# A helical minibinder for a Fibrobacter XRE-family regulator

We start with a minibinder of 69 residues that lays two helices against its target, the XRE-family helix-turn-helix domain of a DNA-binding transcriptional regulator from an unclassified Fibrobacter.

Here is the target: MVYKEHVLKKVMRHIFLSRRQDKGLTQNGLSEISNITRQFISQVESGKRQPSVQTLCNLATAYGLSISELFLEIDTLYSQFDEGPGPENHP

And here is the starting design: SSPERRALEARLRRRFFAGFQLLRRLLDVQEAAGRTGSAALEREAARVARQIAESIRIEEEIEREIEAL

Here is the predicted structure of the unmutated complex.
């Protein structure tokens, strides 16, 4: 699979934000369970920074997910962001 | 932000993207190795895992260069 960088950036922002919100966690709350600093979480969620590969592994561990399960979620979001509205959907 | 910082940040983004693709490949190869019991696929998974470790080390180096600015 070939990932477009600008789409993946949006996906990373959403995977951090949506899982945290679904669990009812603050950024500090996620930081406490994940060993990822609150500042780093904030930077990823605002789109200012990409996670590292190590940070993705830490996130999966914090939520009790395998990396495979995390990638299923990533790929689902990627297809949603990559498809965008077609030309016929003009308002 | 300085041109030096922007250049290092672009390198870091490209390195993450490369490492992410390697992680995806590792998962695919590991799944196939588990399904088939293939020793060749197990060796390929070990090779990809070493490439990921190297990619992480490079990410860490770039991050240190950014911090030194």
């Amino acid at each position: 699979m070939v990932y477009k960088e600008h789409v993946l950036k949006k996906v990373m922002r959403h995977i951090f934000l949506s899982r945290r919100q679904d669990k009812g966690l603050t950024q500090n709350g996620l930081s406490e369970i994940s060993n990822i600093t609150r500042q780093f979480i904030s930077q990823v969620e605002s789109g200012k920074r990409q996670p590292s590969v190590q940070t993705l592994c830490n996130l999966a561990t914090a939520y009790g997910l395998s990396i495979s399960e995390l990638f299923l979620e990533i790929d689902t979001l990627y297809s949603q962001f990559d498809e965008g509205p077609g030309p016929e959907n003009h308002p | 932000s300085s041109p030096e910082r922007r250049a290092l940040e672009a390198r870091l983004r490209r390195r993450f993207f490369a490492g992410f693709q390697l992680l995806r490949r590792l998962l695919d190869v590991q799944e196939a190795a588990g399904r088939t019991g293939s020793a060749a696929l197990e060796r390929e998974a070990a090779r990809v895992a070493r490439q990921i470790a190297e990619s992480i080390r490079i990410e860490e180096e770039i991050e240190r260069e950014i911090e030194a600015l």

The binder's first helix supplies most of the interface. Its F16 lies along the target's Q50 to V53 stretch, and its F17 meets target Y3, E5 and L8. Binder F20 sits among target Y3, L8, M12, L56, F71 and I74. Further along, binder L23 and L27 cover target I67 and F71, while binder R24 forms a salt bridge with target D75. From the second helix, I56, E59 and E63 reach target V53, S52 and R49, respectively.

Every structure here is modeled, and every binding outcome is a prediction from those models, not a measurement.

## Trial 1: R13N+R24Y

The predicted effect of R13N+R24Y on binding, judged against the starting design, is a large reduction. Binder R13 only grazes the target, but R24 hydrogen-bonds to target Y3, rests on F71 and pairs with D75. The variant cannot be placed reliably. Losing that charge pair is a plausible cause, though the two substitutions are not separated.

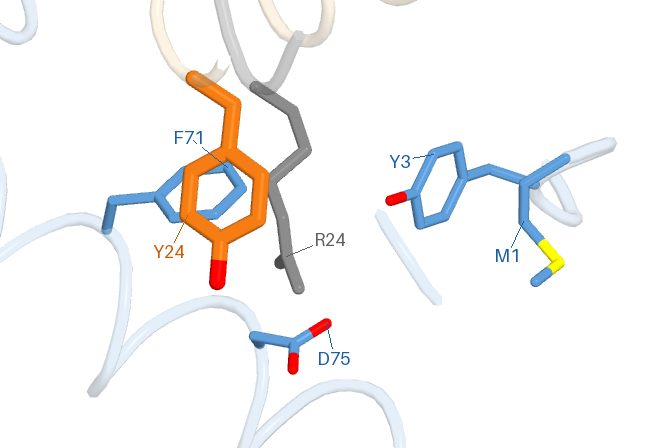
R24Y beside target Y3, F71 and D75, with the old side chain gray, the new one orange and target residues blue. These views use one predicted model apiece and draw its polar contacts as dashes; a bond that most other predictions lack is treated as absent in the text.

## Trial 2: R24L+E63L

The R24L+E63L variant loses much of its predicted affinity. Each leucine removes a salt bridge, from binder R24 to target D75 and from binder E63 to target R49. No dependable bound arrangement emerges, and either loss could contribute. We keep the starting design.

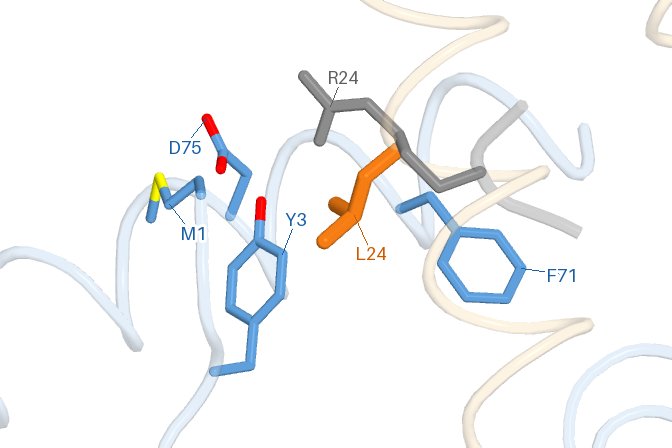
R24L with target Y3, F71 and D75.

## Trial 3: F16Y+Q30E

The binder with F16Y+Q30E is expected to bind more avidly than the starting design. The ring at position 16 keeps target P51 and S52, leaves Q50, V53 and L56, and reaches F40. Position 30 has no lasting contact before or after, and binder E59 and E63 lose theirs. Tyrosine's more polar ring may suit this loop, although the added charge at 30 could also matter. We carry both forward.

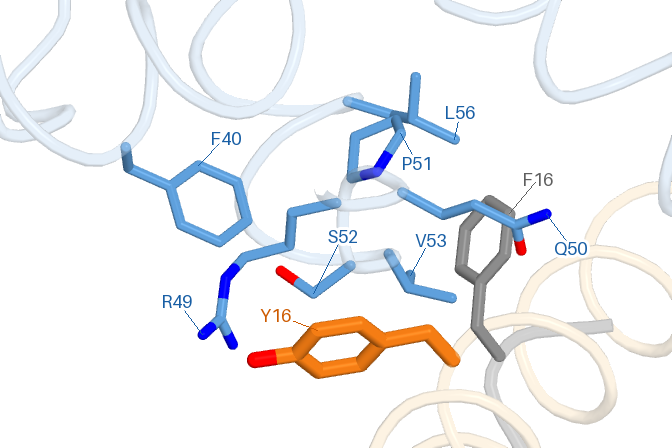
F16Y among target F40, Q50, P51, S52, V53 and L56.

## Trial 4: F20R+L23F

With F20R+L23F, the binder's modeled hold loosens greatly. Binder F20 and L23 occupy the hydrophobic surface around target L56, I67 and F71. Arginine brings a charge there and phenylalanine adds bulk. Either could spoil the fit, but we have no trustworthy structure to check.

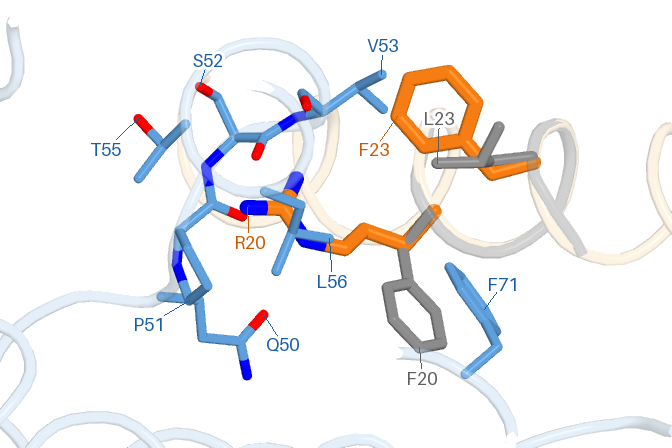
F20R+L23F laid onto the earlier design's pose, near target V53, L56 and F71.

## Trial 5: F20Y+L27Y

Following F20Y+L27Y, predicted binding is reduced. Binder Y20 keeps most of the old ring's neighbors and hydrogen-bonds to the backbone of target P51, but loses I74. Binder Y27 leaves target I67 and F71, touching S68 and L72, while binder E30 gains a hydrogen bond to S68. The new polar bonds apparently do not repay the disturbed hydrophobic packing.

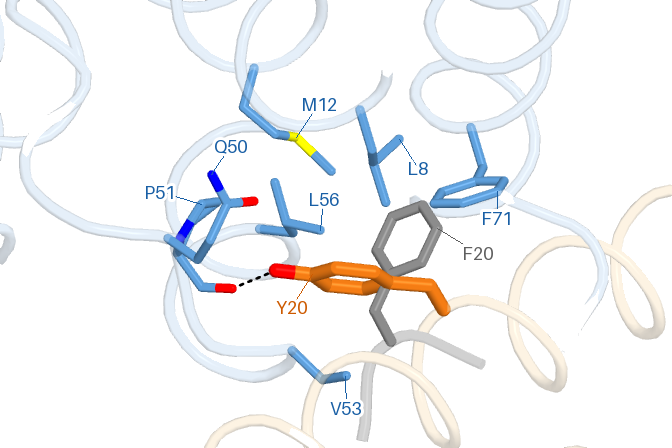
F20Y among target L8, M12, P51, L56 and F71.

## Trial 6: R24I+I56E

R24I+I56E appears highly detrimental to computed binding. Isoleucine cannot replace binder R24's salt bridge to target D75, whereas binder I56 only brushes target V53 and Q54 beforehand. The variant finds no convincing placement. The earlier trials cast suspicion on position 24, without isolating it.

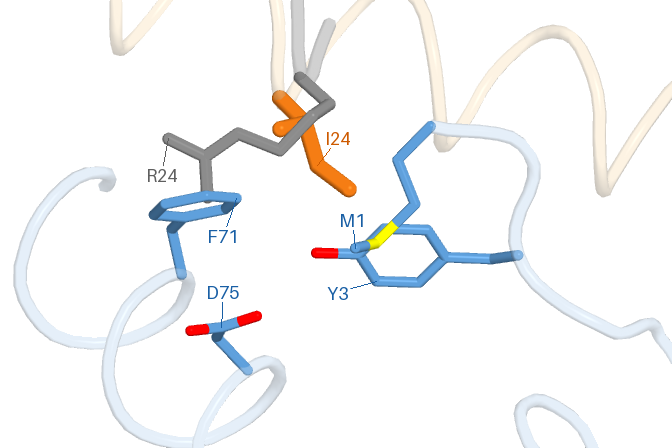
R24I with target Y3, F71 and D75.

## Trial 7: E9K+F20H

The predicted effect of E9K+F20H, against the best design so far, is a large reduction in binding. Binder E9 has no stable contact at this stage, while F20 is surrounded by residues such as target L8, L56 and F71. The variant's placement is uncertain, but a smaller, more polar histidine probably suits that pocket poorly.

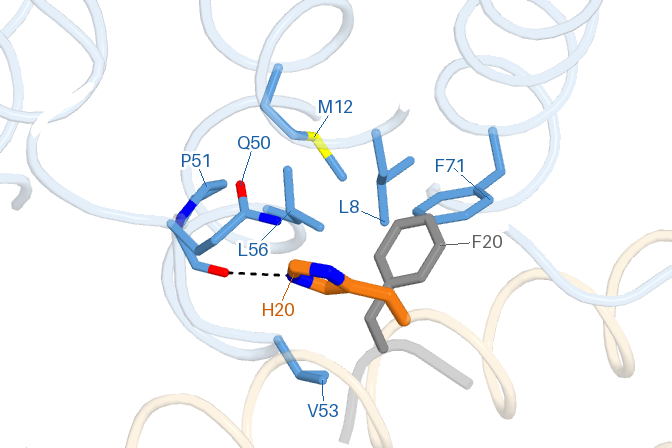
F20H among target L8, M12, L56 and F71.

## Trial 8: Q51D+I56A

The Q51D+I56A variant loses a great deal of predicted affinity. On the second helix, position 51 stays out of contact and A56 settles against target V53 and Q54. The losses appear on the first helix, where binder Y16, F17 and F20 let go of target F40, L8 and I74, respectively. Changing one helix may alter how the other sits.

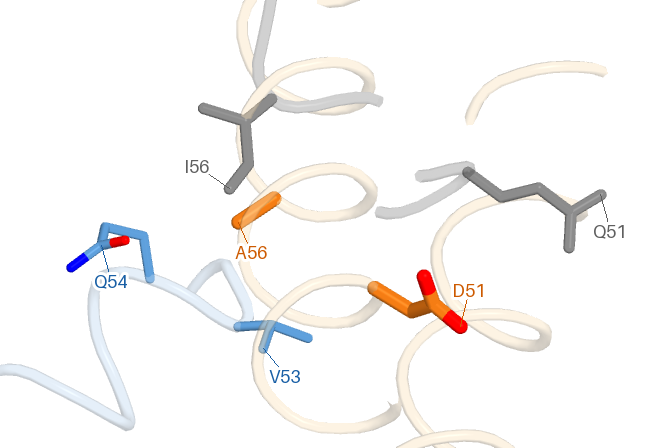
Q51D+I56A with target V53 and Q54.

## Trial 9: R13D+A46R

The binder with R13D+A46R is expected to bind far more avidly than the best design so far. Binder R13, by now paired with target E5, gives way to an aspartate that pairs with target R49. Position 46, on the second helix, makes no persistent contact either way, and binder I56 now rests against target Q54. Better charge matching at 13 is the likely explanation, though R46 may contribute indirectly. Both substitutions go forward.

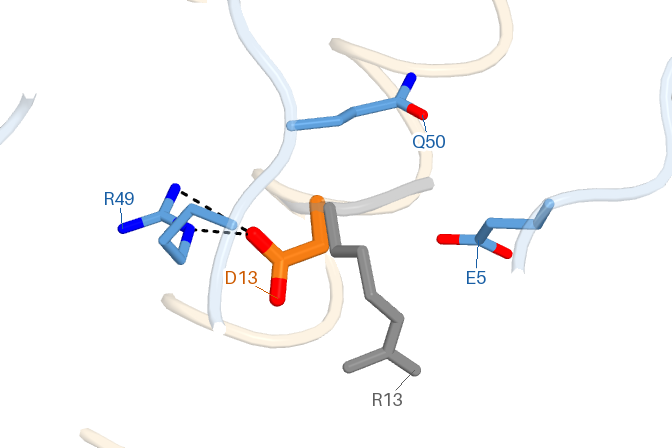
R13D with target E5, R49 and Q50.

## Trial 10: R24L+E60L

With R24L+E60L, the modeled hold loosens sharply. Binder L24 still touches target Y3 and F71, but the salt bridge to D75 is gone. Position 60 loses only a glancing contact with target Q54. Elsewhere, binder Y16 and L23 lose target F40 and I67, although binder E9 gains a salt bridge to R49. Hydrophobic contact alone seems insufficient at position 24.

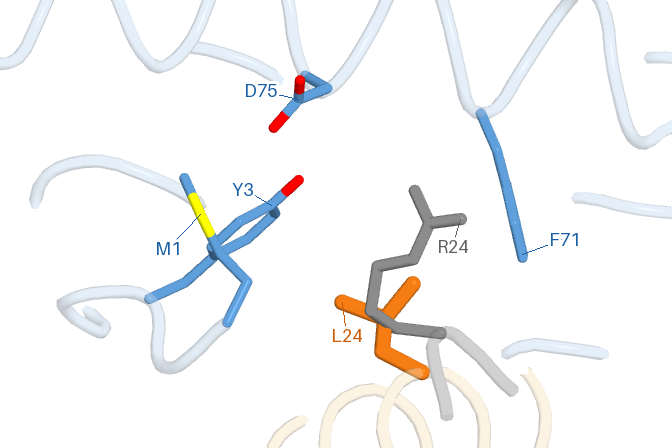
R24L beside target M1, Y3, F71 and D75.

## Trial 11: I56E+E59S

Following I56E+E59S, predicted binding is enhanced. Where binder I56 leans on target Q54, E56 lies against V53 and hydrogen-bonds to the Q54 backbone. Binder S59 gives up a faint contact with target S52, binder D13 adds a salt bridge to target K9, and binder Y16 reaches target R49.

A carboxylate can accept a hydrogen bond from an exposed backbone amide near the start of a helix, which may be the advantage here. This also suggests that I56E is not the main problem in trial 6. We keep both substitutions.

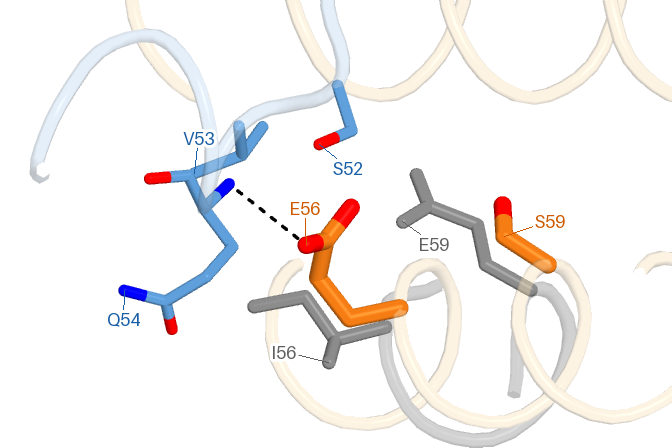
I56E+E59S with target S52, V53 and Q54.

## Trial 12: D13M+F17L

D13M+F17L appears strongly detrimental to modeled binding. Methionine touches target Q50 and removes a like-charge pairing with E5, but forfeits the salt bridges to K9 and R49. Binder L17 retains target E5 while losing Y3 and L8. Both lost charge pairing and lost aromatic coverage could explain the drop.

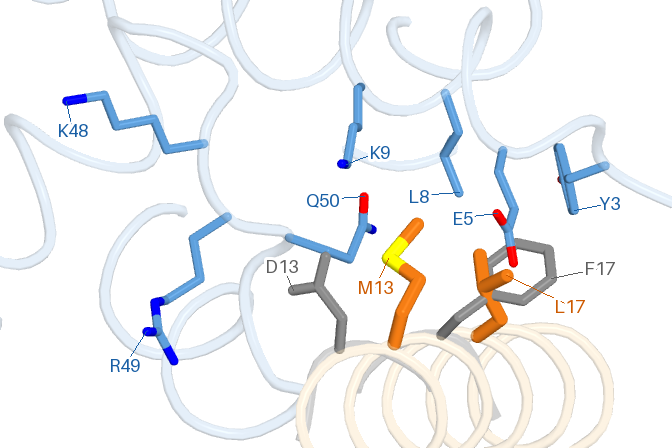
D13M+F17L among target Y3, E5, L8, K9, R49 and Q50.

## Trial 13: E9K+I52P

The computed effect of E9K+I52P is a large reduction in binding. Binder E9's backbone hydrogen bond with target R49 gives way to a lysine lying against that positive residue. Binder P52 loses isoleucine's contact with target V53, and proline may distort the second helix. The whole binder shifts, taking its Y16 off target F40 and its F20 off target I74.

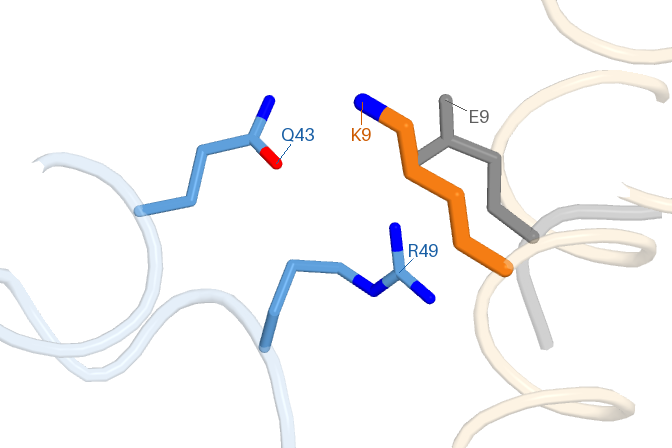
E9K with target Q43 and R49.

## Trial 14: E9I+D13H

The E9I+D13H variant suffers a steep loss of predicted affinity. Binder position 9 no longer engages target R49. Binder H13 still touches R49, but a mostly neutral histidine does not reproduce aspartate's salt bridges to target K9 and R49. This patch seems to prefer acidic partners.

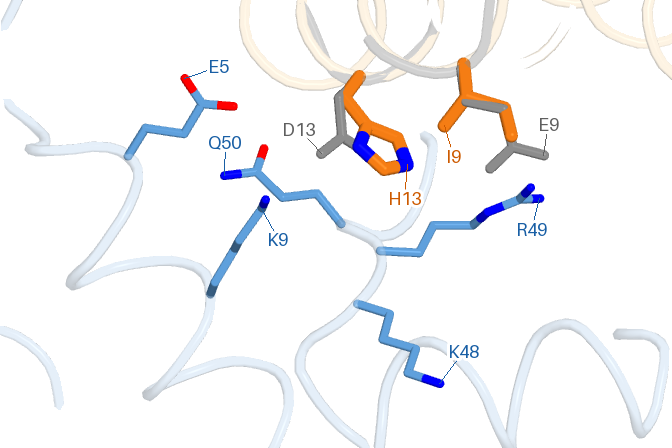
E9I+D13H near target E5, K9 and R49.

## Trial 15: F20Q+L27R

The binder with F20Q+L27R is expected to bind far less avidly than the best design so far. Glutamine removes the ring from the pocket around target L8 and L56, and arginine puts a charge where leucine covers target I67 and F71. The model settles on no clear complex, plausibly because both are too polar.

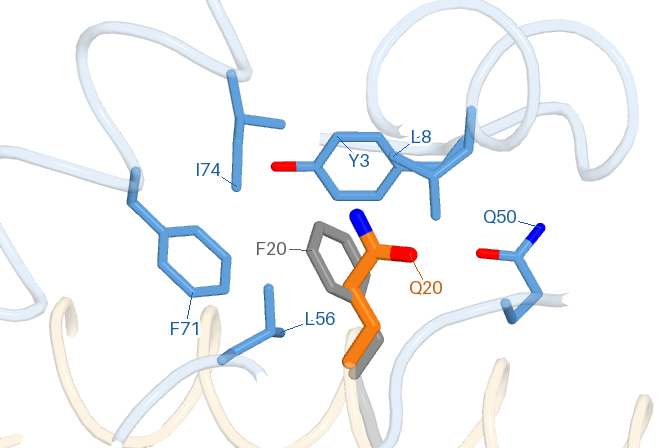
F20Q laid onto the earlier design's pose, among target Y3, L8, L56, F71 and I74.

## Trial 16: F20Y+E56I

With F20Y+E56I, the predicted hold loosens markedly. Binder Y20 again hydrogen-bonds to the backbone of target P51, now losing Y3, F71 and I74. Binder I56 keeps neither of glutamate's contacts with target V53 and Q54. Binder Q21 gains contacts near the target's N-terminus, but D13 loses target K9 and Y16 loses target F40 and R49. The hydroxyl may pull the ring out of position, compounding the lost bond at 56.

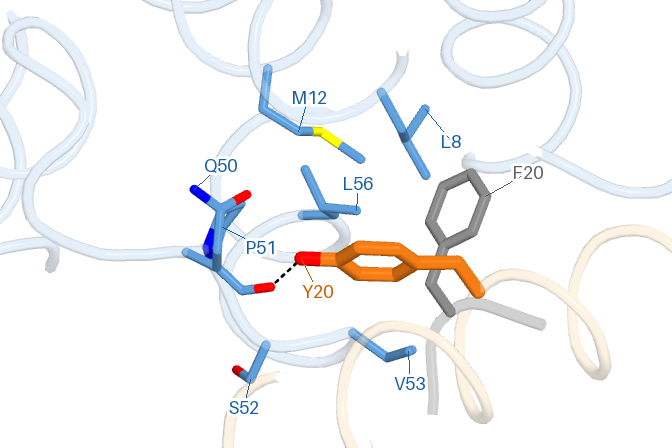
F20Y with target L8, M12, P51 and L56.

## Trial 17: L23E+L27D

Following L23E+L27D, computed binding is greatly reduced. Both binder leucines cover target I67 and F71, and L23 also reaches target V53. The variant has no reliable bound structure, probably because burying carboxylates against a nonpolar surface is costly.

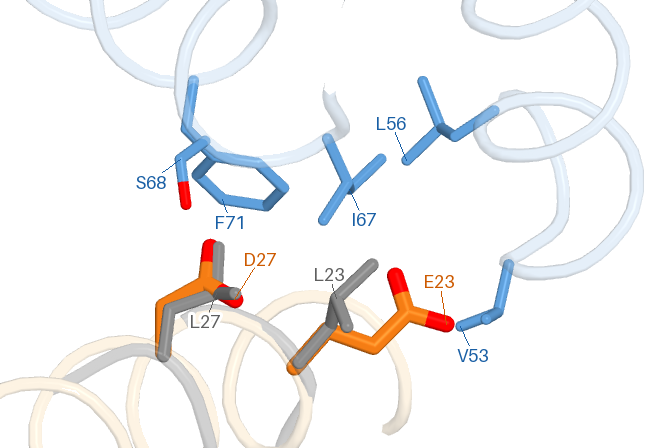
L23E+L27D laid onto the earlier design's pose, near target V53, I67 and F71.

## The final design: R13D+F16Y+Q30E+A46R+I56E+E59S

The best design overall comes from trial 11 and includes the substitutions from trials 3 and 9. It is predicted to bind far better than the start, with a confidently modeled interface.

Here is its sequence: SSPERRALEARLDRRYFAGFQLLRRLLDVEEAAGRTGSAALEREARRVARQIAESERISEEIEREIEAL

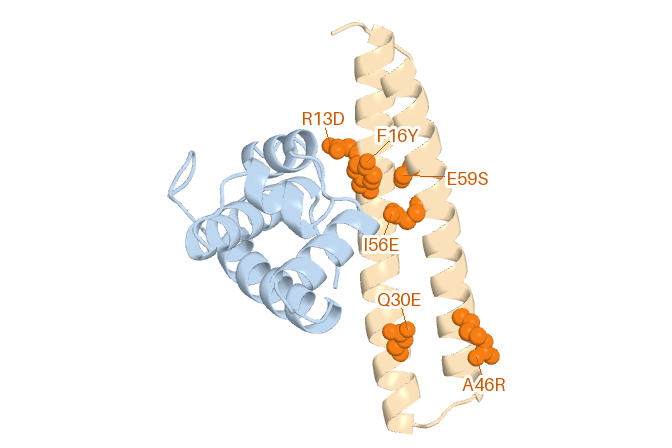
The final complex, with the target pale blue, the binder pale orange and side chains that differ from the start as orange spheres.

So what does this target want? The predictions favor a hydrophobic face on the binder's first helix: phenylalanine at 20 for the pocket around target L8, L56 and F71, phenylalanine at 17 against target Y3 and L8, and leucines at 23 and 27 over target I67 and F71.

Around that face, they favor matched polar groups. Binder R24 pairs with target D75, binder D13 with target K9 and R49, and binder E9 also engages R49. Tyrosine at 16 spans target F40 and the neighboring loop. On the second helix, isoleucine at 52 meets target V53, and glutamate at 56 bonds to the backbone of target Q54.

The predictions argue against polar or charged residues in the hydrophobic face, even tyrosine at 20, and against removing the charge at 24, removing the acid at 13 or putting proline in the second helix. Because every trial changes two residues, these preferences remain inferences, and binder E30, R46 and S59, which make no lasting contact, may simply be passengers.